Shaping a Minibinder Against a Lipoprotein

The target was a lipoprotein, and its binding site comprised several helical surfaces and a loop bearing acidic and hydrophobic side chains.

Target sequence: MKALAALSLTLLLTACMSNDVQKAENTLKLFHCTGIESSQMQHNSVTQYYEHSLYSSKSKAESYIEQYKNGEESFEIPLSEVVTQQYELYKSACQNLGGIPAKEPS

Starting binder, a helical design of 92 residues: SEALRRRTRRAKAILRRILRLMRRGDEEARREIVRLFEEFMRLVRADPPEYLREAVEESVAQAREVLEEFMAHPERARELVPRLERVFFRFF

Predicted structure:
């Protein structure tokens, strides 16, 4: 009975990690922003912050997924939550730059 | 921009070490966390670009809140470590 319980726990942990990676990768597909008129955005600190946030949040999401999948990083919170936090930054930056963020896929 | 990248990388490394020390929770770890957080604050406040000034102070404030709660209740490390990790990912 103890061997079956240990096997069941291992299978549950593996299934949670695969689901978490899939959720993170699905969220990454939402990282695009259209409609930004960049000609007027380069000259103040607020615009610079959101441009930085837009680029860095996408780059970090890609990097965190890659590091996690390669076994180079483990996080205390689920990978999908890490990537969702980056998407919220990305979406906010997109909107504040006057862009249109991607609609959430179902 | 290279100087900012170096400071950001060092600040990341400090917060990662604080996260590891929080899991230990012993007295030596807590003393080292205080020292590391003082260094973190000094590092991120060293001439930040104007567009990052508010984000720098918010990162310090949020990290301090978690760490003060940890120092008062180190037995809550399992809950508090993820909270600090969320601060890390929000700002770094």
């Amino acid at each position: 009975m103890k061997a079956l319980a240990a096997l069941s726990l291992t299978l549950l942990l593996t299934a949670c990690m695969s689901n978490d990676v899939q959720k993170a990768e699905n969220t990454l597909k939402l990282f695009h922003c259209t409609g930004i008129e960049s000609s007027q955005m380069q000259h103040n600190s607020v615009t610079q912050y959101y441009e930085h946030s837009l680029y860095s949040s996408k780059s970090k999401a890609e990097s965190y997924i890659e590091q996690y999948k390669n076994g180079e990083e483990s996080f205390e919170i689920p990978l999908s939550e890490v990537v969702t936090q980056q998407y919220e930054l990305y979406k906010s930056a997109c909107q504040n730059l006057g862009g249109i963020p991607a609609k959430e896929p179902s | 921009s290279e100087a900012l990248r170096r400071r950001t990388r060092r600040a990341k490394a400090i917060l990662r070490r604080i996260l590891r020390l929080m899991r230990r929770g012993d007295e030596e770890a807590r003393r080292e966390i205080v020292r590391l957080f003082e260094e973190f604050m000094r590092l991120v406040r060293a001439d930040p670009p104007e567009y990052l000034r508010e984000a720098v102070e918010e990162s310090v404030a949020q990290a301090r809140e978690v760490l003060e709660e940890f120092m008062a209740h180190p037995e809550r490390a399992r809950e508090l470590v993820p909270r600090l990790e969320r601060v890390f990912f929000r700002f770094f």

All structures and binding outcomes here were computed, and none has experimental support.

In the starting model, the binder's fourth helix lay along the target loop from Glu73 to Ile77, while its first helix supplied Arg23 for a salt bridge to target Glu76. Its third helix met a separate patch around target His52. Each mutant was made from the best binder so far, the incumbent, and compared with it.

V81F+F92L replaced Val81, which rested against target Glu76, and Phe92, which grazed target Lys60 and Tyr64. The predicted complex appeared far less stable than the incumbent's. No reliable pose emerged, so contacts could not explain the loss.

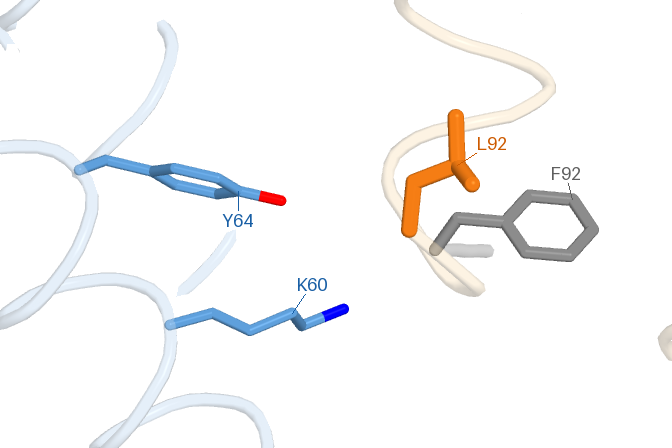
F92L overlaid on the earlier pose near target Lys60 and Tyr64, with the old side chain gray, the new one orange and target residues blue. Throughout, dashed lines are the polar contacts of just the one model drawn; the description keeps to bonds found in a majority of the models.

V81I+P82K changed Val81 together with Pro82, which brushed target Ile77. This mutant lost heavily on predicted affinity. It could not be placed with confidence, and neither replacement could be singled out.

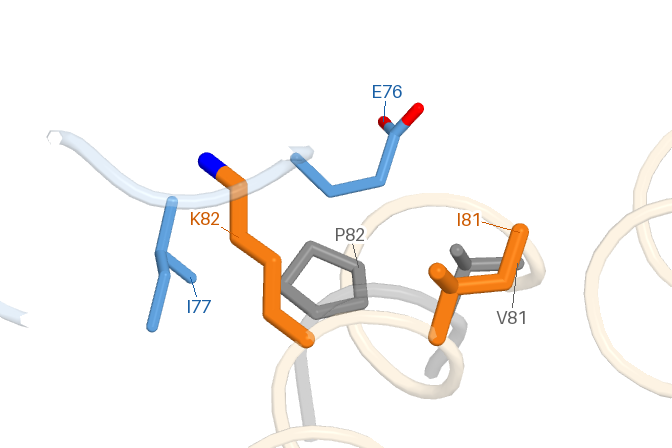
V81I+P82K overlaid on the earlier pose near target Glu76 and Ile77.

E85A shortened Glu85, which lay against target Phe75 and Glu76 and hydrogen-bonded to that loop's backbone. The binder's modelled hold was far stronger, and the mutant became the incumbent. Ala85 still touched target Glu76, binder Arg90 reached target Leu89, and binder Phe91 gained a backbone hydrogen bond to target Lys60, although binder Phe89 left target Ile77. Removing a negative charge beside an acidic loop probably outweighed the lost hydrogen bonds.

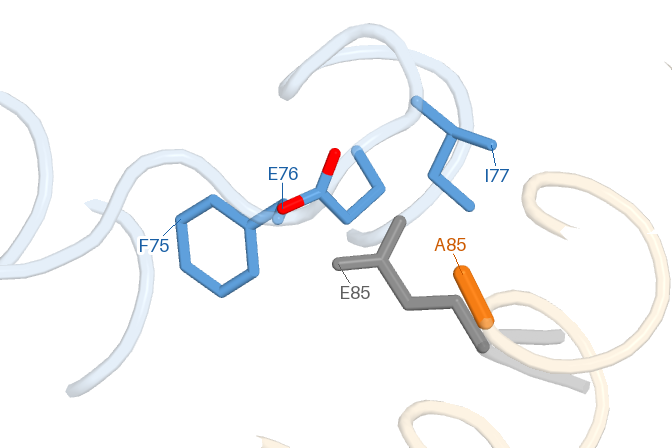
E85A beside target Phe75, Glu76 and Ile77.

R90S+F92V replaced Arg90, which contacted target Gln86 and Leu89, and Phe92, now linked to target Tyr64 by a backbone hydrogen bond. Carrying both, the computed complex appeared much less stable. Ser90 only skimmed the surface, and Val92 bonded to target Lys60 instead. The shorter side chains may have covered too little of the site.

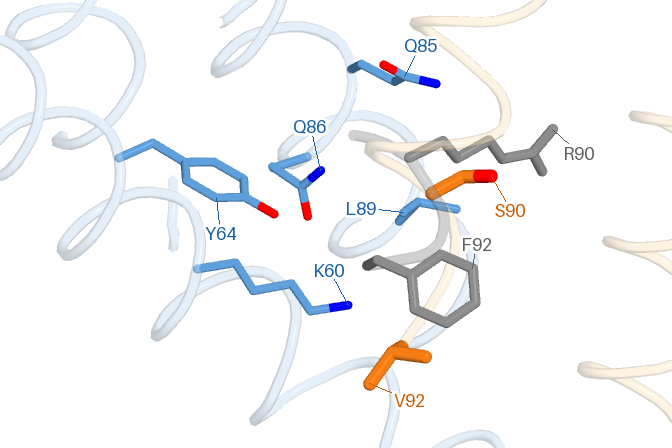
R90S+F92V beside target Lys60, Tyr64, Gln86 and Leu89.

R86Y replaced Arg86, which formed a salt bridge with target Glu81 and also contacted target Ile77 and Gln85. Against the incumbent, it lost by a wide margin on predicted affinity. No dependable pose resulted, but an uncharged tyrosine could not preserve the salt bridge, a plausible cause.

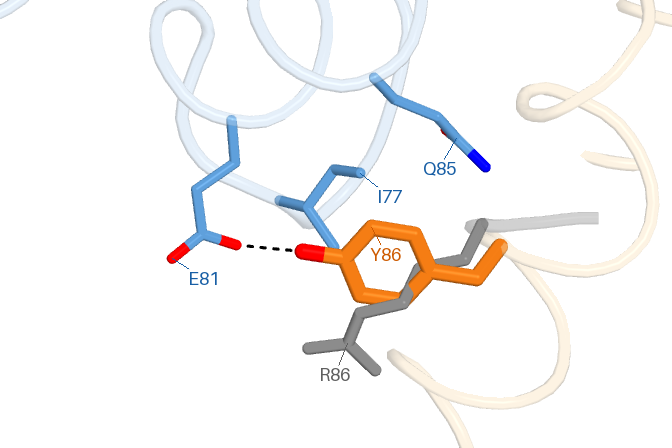
R86Y with target Ile77, Glu81 and Gln85.

V81I+F91Y altered Val81, still against target Glu76, and Phe91, with its backbone bond to target Lys60. The predicted hold was stronger, and both replacements were carried forward. Both contacts persisted, leaving the gain unexplained. Ile81 was evidently acceptable here, which cast suspicion on Lys82 in the earlier pair.

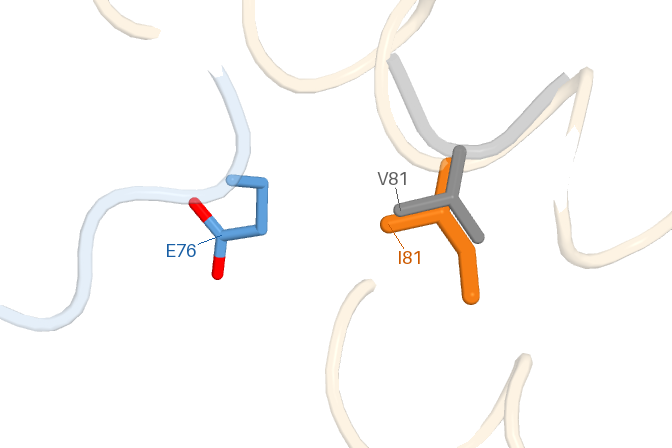
V81I beside target Glu76.

P82A+R86A replaced Pro82, at the fringe of the target loop, and the salt-bridging Arg86. The modelled complex appeared far less stable. Ala82 remained peripheral, while Ala86 lost the bridge to target Glu81 and scarcely reached the surface. As with tyrosine, the missing charge was a likely cause, though Ala82 may have contributed.

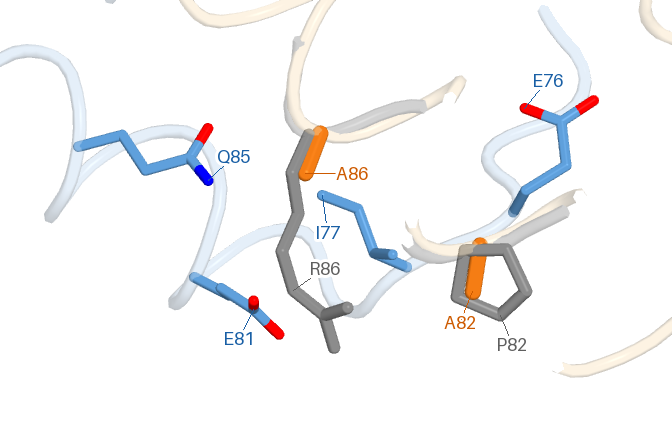
P82A+R86A beside target Glu76, Ile77, Glu81 and Gln85.

Y91G removed the side chain of Tyr91, a residue joined to target Lys60 by a backbone hydrogen bond. The mutant fell far behind on predicted affinity and had no trustworthy pose. Flexible glycine may have loosened a helix end that either aromatic residue supported.

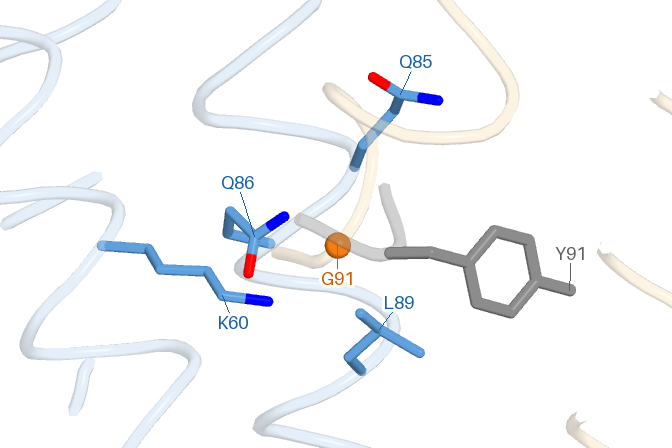
Y91G overlaid on the earlier pose near target Lys60, Gln85, Gln86 and Leu89.

I81R+R90V replaced Ile81 and Arg90, which leaned on target Glu76 and Leu89, respectively. The computed hold was much weaker. Arg81 formed a salt bridge with target Glu76, while Val90 gave up target Leu89 and made a backbone bond to target Lys60. Like serine, valine may have been too short, although neither was tested alone.

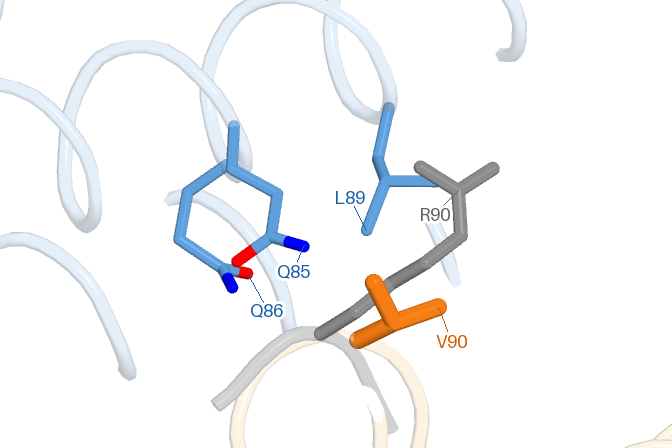
R90V beside target Gln85, Gln86 and Leu89.

E58A+P82K changed Glu58, which had no lasting target contact, and Pro82, which brushed target Glu76 and Ile77. The predicted complex appeared far less stable. Both mutants containing Lys82 lacked a reliable pose, suggesting that proline helped shape the fourth helix.

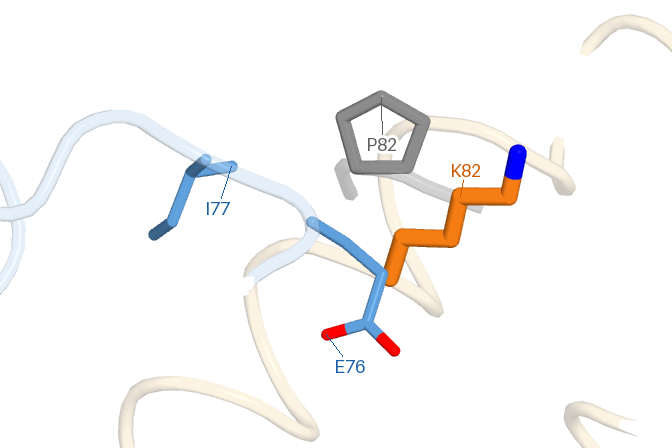
P82K overlaid on the earlier pose near target Glu76 and Ile77.

E58A+F89H paired the same Glu58 replacement with one at Phe89, which nestled among target Tyr64, Glu73, Phe75, Ile77 and Val82. This mutant lost heavily on computed affinity. His89 kept most of those neighbors and added hydrogen bonds to target Tyr64 and Lys60. A polar ring probably suited this largely hydrophobic pocket poorly, though Ala58 could not be excluded as a cause.

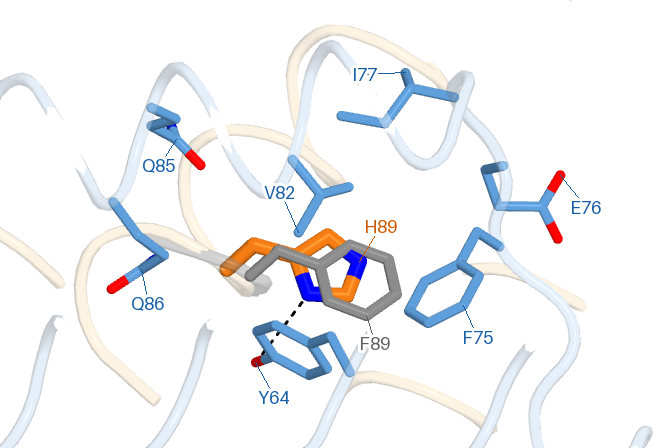
F89H among target Tyr64, Phe75, Ile77 and Val82.

L19I replaced Leu19, a first-helix residue in slight contact with target Glu76. The modelled hold was weaker. Ile19 settled against that glutamate, but binder Phe89 lost touch with target Glu73, perhaps reflecting a small shift in seating.

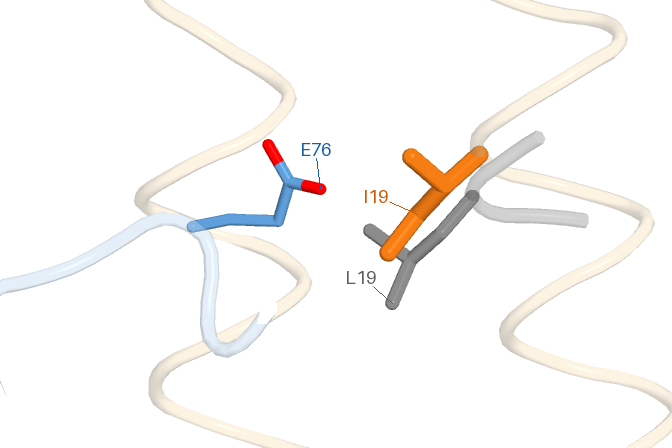
L19I beside target Glu76.

Y51I+F92Y replaced Tyr51, which spread across target Ser45, Gln48, Tyr49 and His52, and Phe92, with its backbone bond to target Tyr64. The computed complex appeared much less stable. Tyr92 kept that bond, whereas Ile51 reached only target His52, so losing the broad ring at position 51 was the likelier cause.

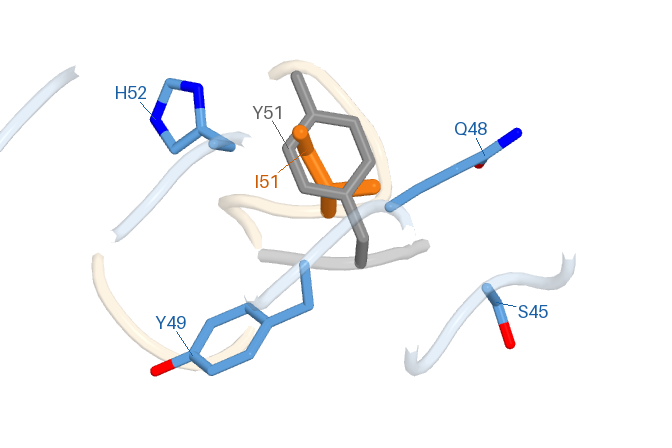
Y51I beside target Ser45, Gln48, Tyr49 and His52.

A55L enlarged Ala55, which just reached target Tyr49. The mutant roughly tied on predicted affinity and was not retained. Leu55 found no steady partner. Binder Phe88 gained contact with target Glu73 while binder Tyr51 lost target Ser45 and Tyr49, changes that may have cancelled.

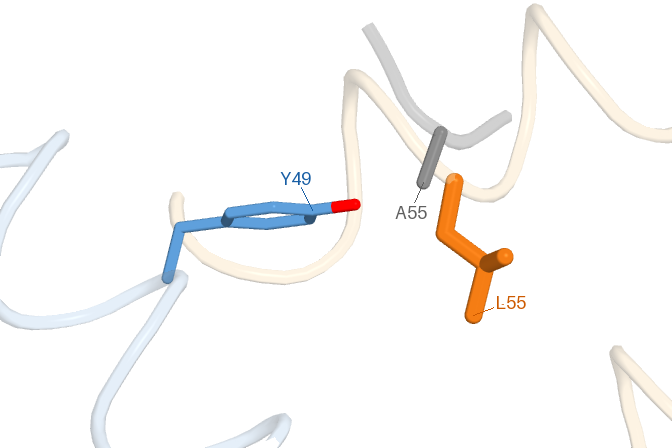
A55L beside target Tyr49.

L19I+L43V changed Leu19, near target Glu76, and Leu43, a second-helix residue without steady target contact. The predicted hold was stronger, and this mutant became the incumbent. Neither position gained a contact, but binder Phe88 met target Glu73. Because L19I alone had been unfavorable, Val43 apparently made the difference, alone or in concert with Ile19, perhaps by adjusting the packing between helices.

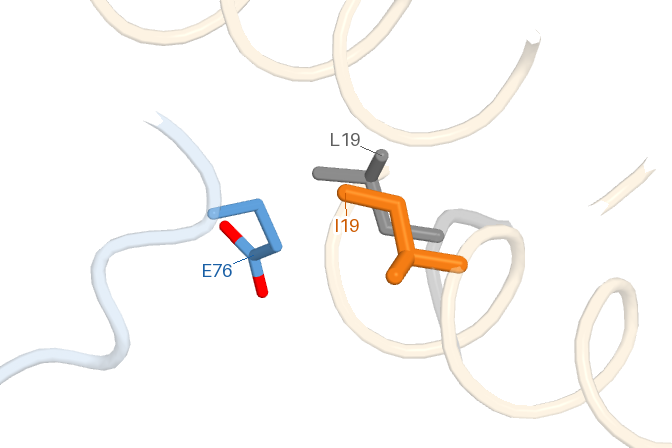
L19I near target Glu76.

A85N replaced Ala85, which sat against target Glu76. The modelled complex appeared far less stable. Asn85 only grazed target Phe75 and Ile77, binder Phe88 and Phe89 left target Glu73, and binder Arg90 lost its backbone bond to target Gln86. Since neutral asparagine and charged glutamate both fared poorly, size or polarity probably mattered here, beyond any charge repulsion.

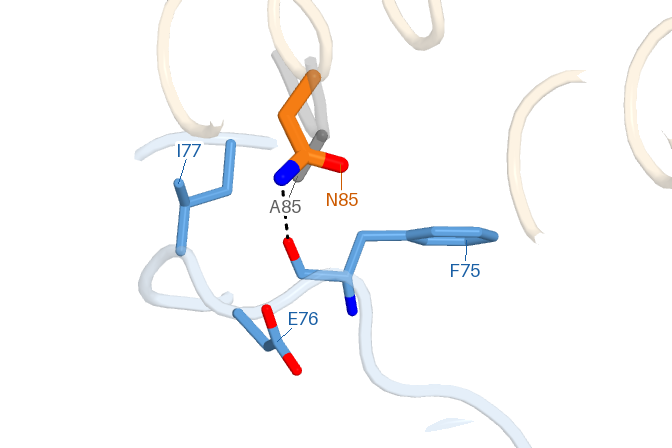
A85N beside target Phe75, Glu76 and Ile77.

L4S+F89V replaced Leu4, which had no persistent target contact, and the pocket-filling Phe89. The mutant lost by a wide margin on predicted affinity. Val89 made backbone hydrogen bonds but, within the pocket, touched only target Val82. It was probably too small for the space, although Ser4 might also have disturbed the binder's fold.

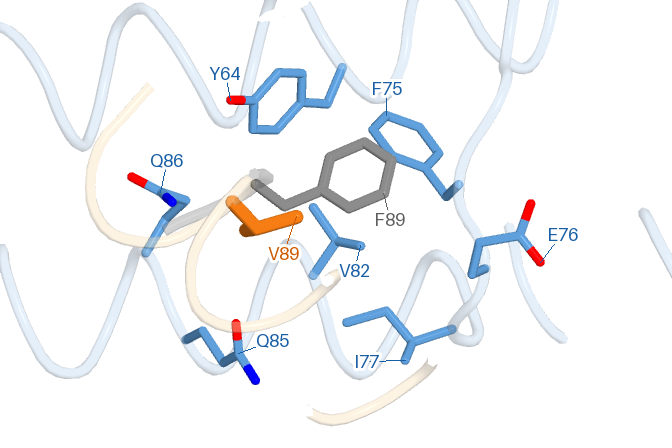
F89V among target Tyr64, Phe75, Ile77 and Val82.

The best design of the series carried L19I+L43V+V81I+E85A+F91Y. Its interface was modelled with confidence, and its predicted binding far surpassed that of the starting design.

Final sequence: SEALRRRTRRAKAILRRIIRLMRRGDEEARREIVRLFEEFMRVVRADPPEYLREAVEESVAQAREVLEEFMAHPERARELIPRLARVFFRYF

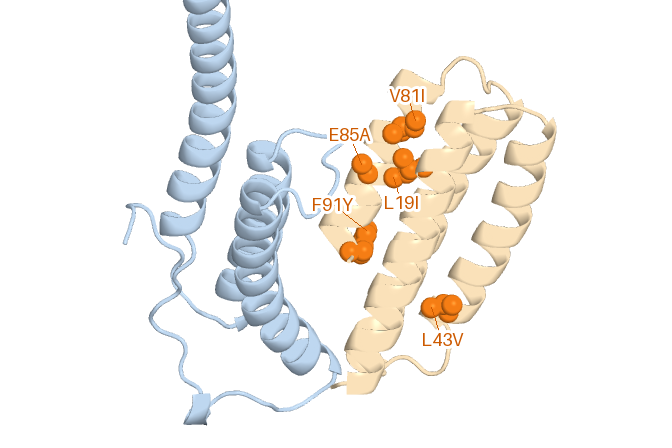
The whole final complex, with the target pale blue, the binder pale orange and side chains differing from the start as orange spheres.

For this target, the predictions favored a closely seated fourth helix, with a small alanine at binder position 85 against the acidic loop and a large hydrophobic ring at 89 among target Tyr64, Phe75, Ile77 and Val82. They favored arginine at 86 to pair with target Glu81 and, less certainly, at 90 to reach target Leu89. Binder Tyr51 covered the separate helical patch, while binder Arg16 formed salt bridges with target Glu73 and Glu76, the latter shared with binder Arg23. In the binder, Ile81 with Tyr91, and Ile19 with Val43, were supported only as pairs.

The predictions disfavored larger polar residues at binder position 85, glycine at 91, and mutants that removed Pro82, either fourth-helix arginine at 86 or 90, or the original rings at 51 and 89. An added hydrogen bond or salt bridge was no guarantee of better predicted binding.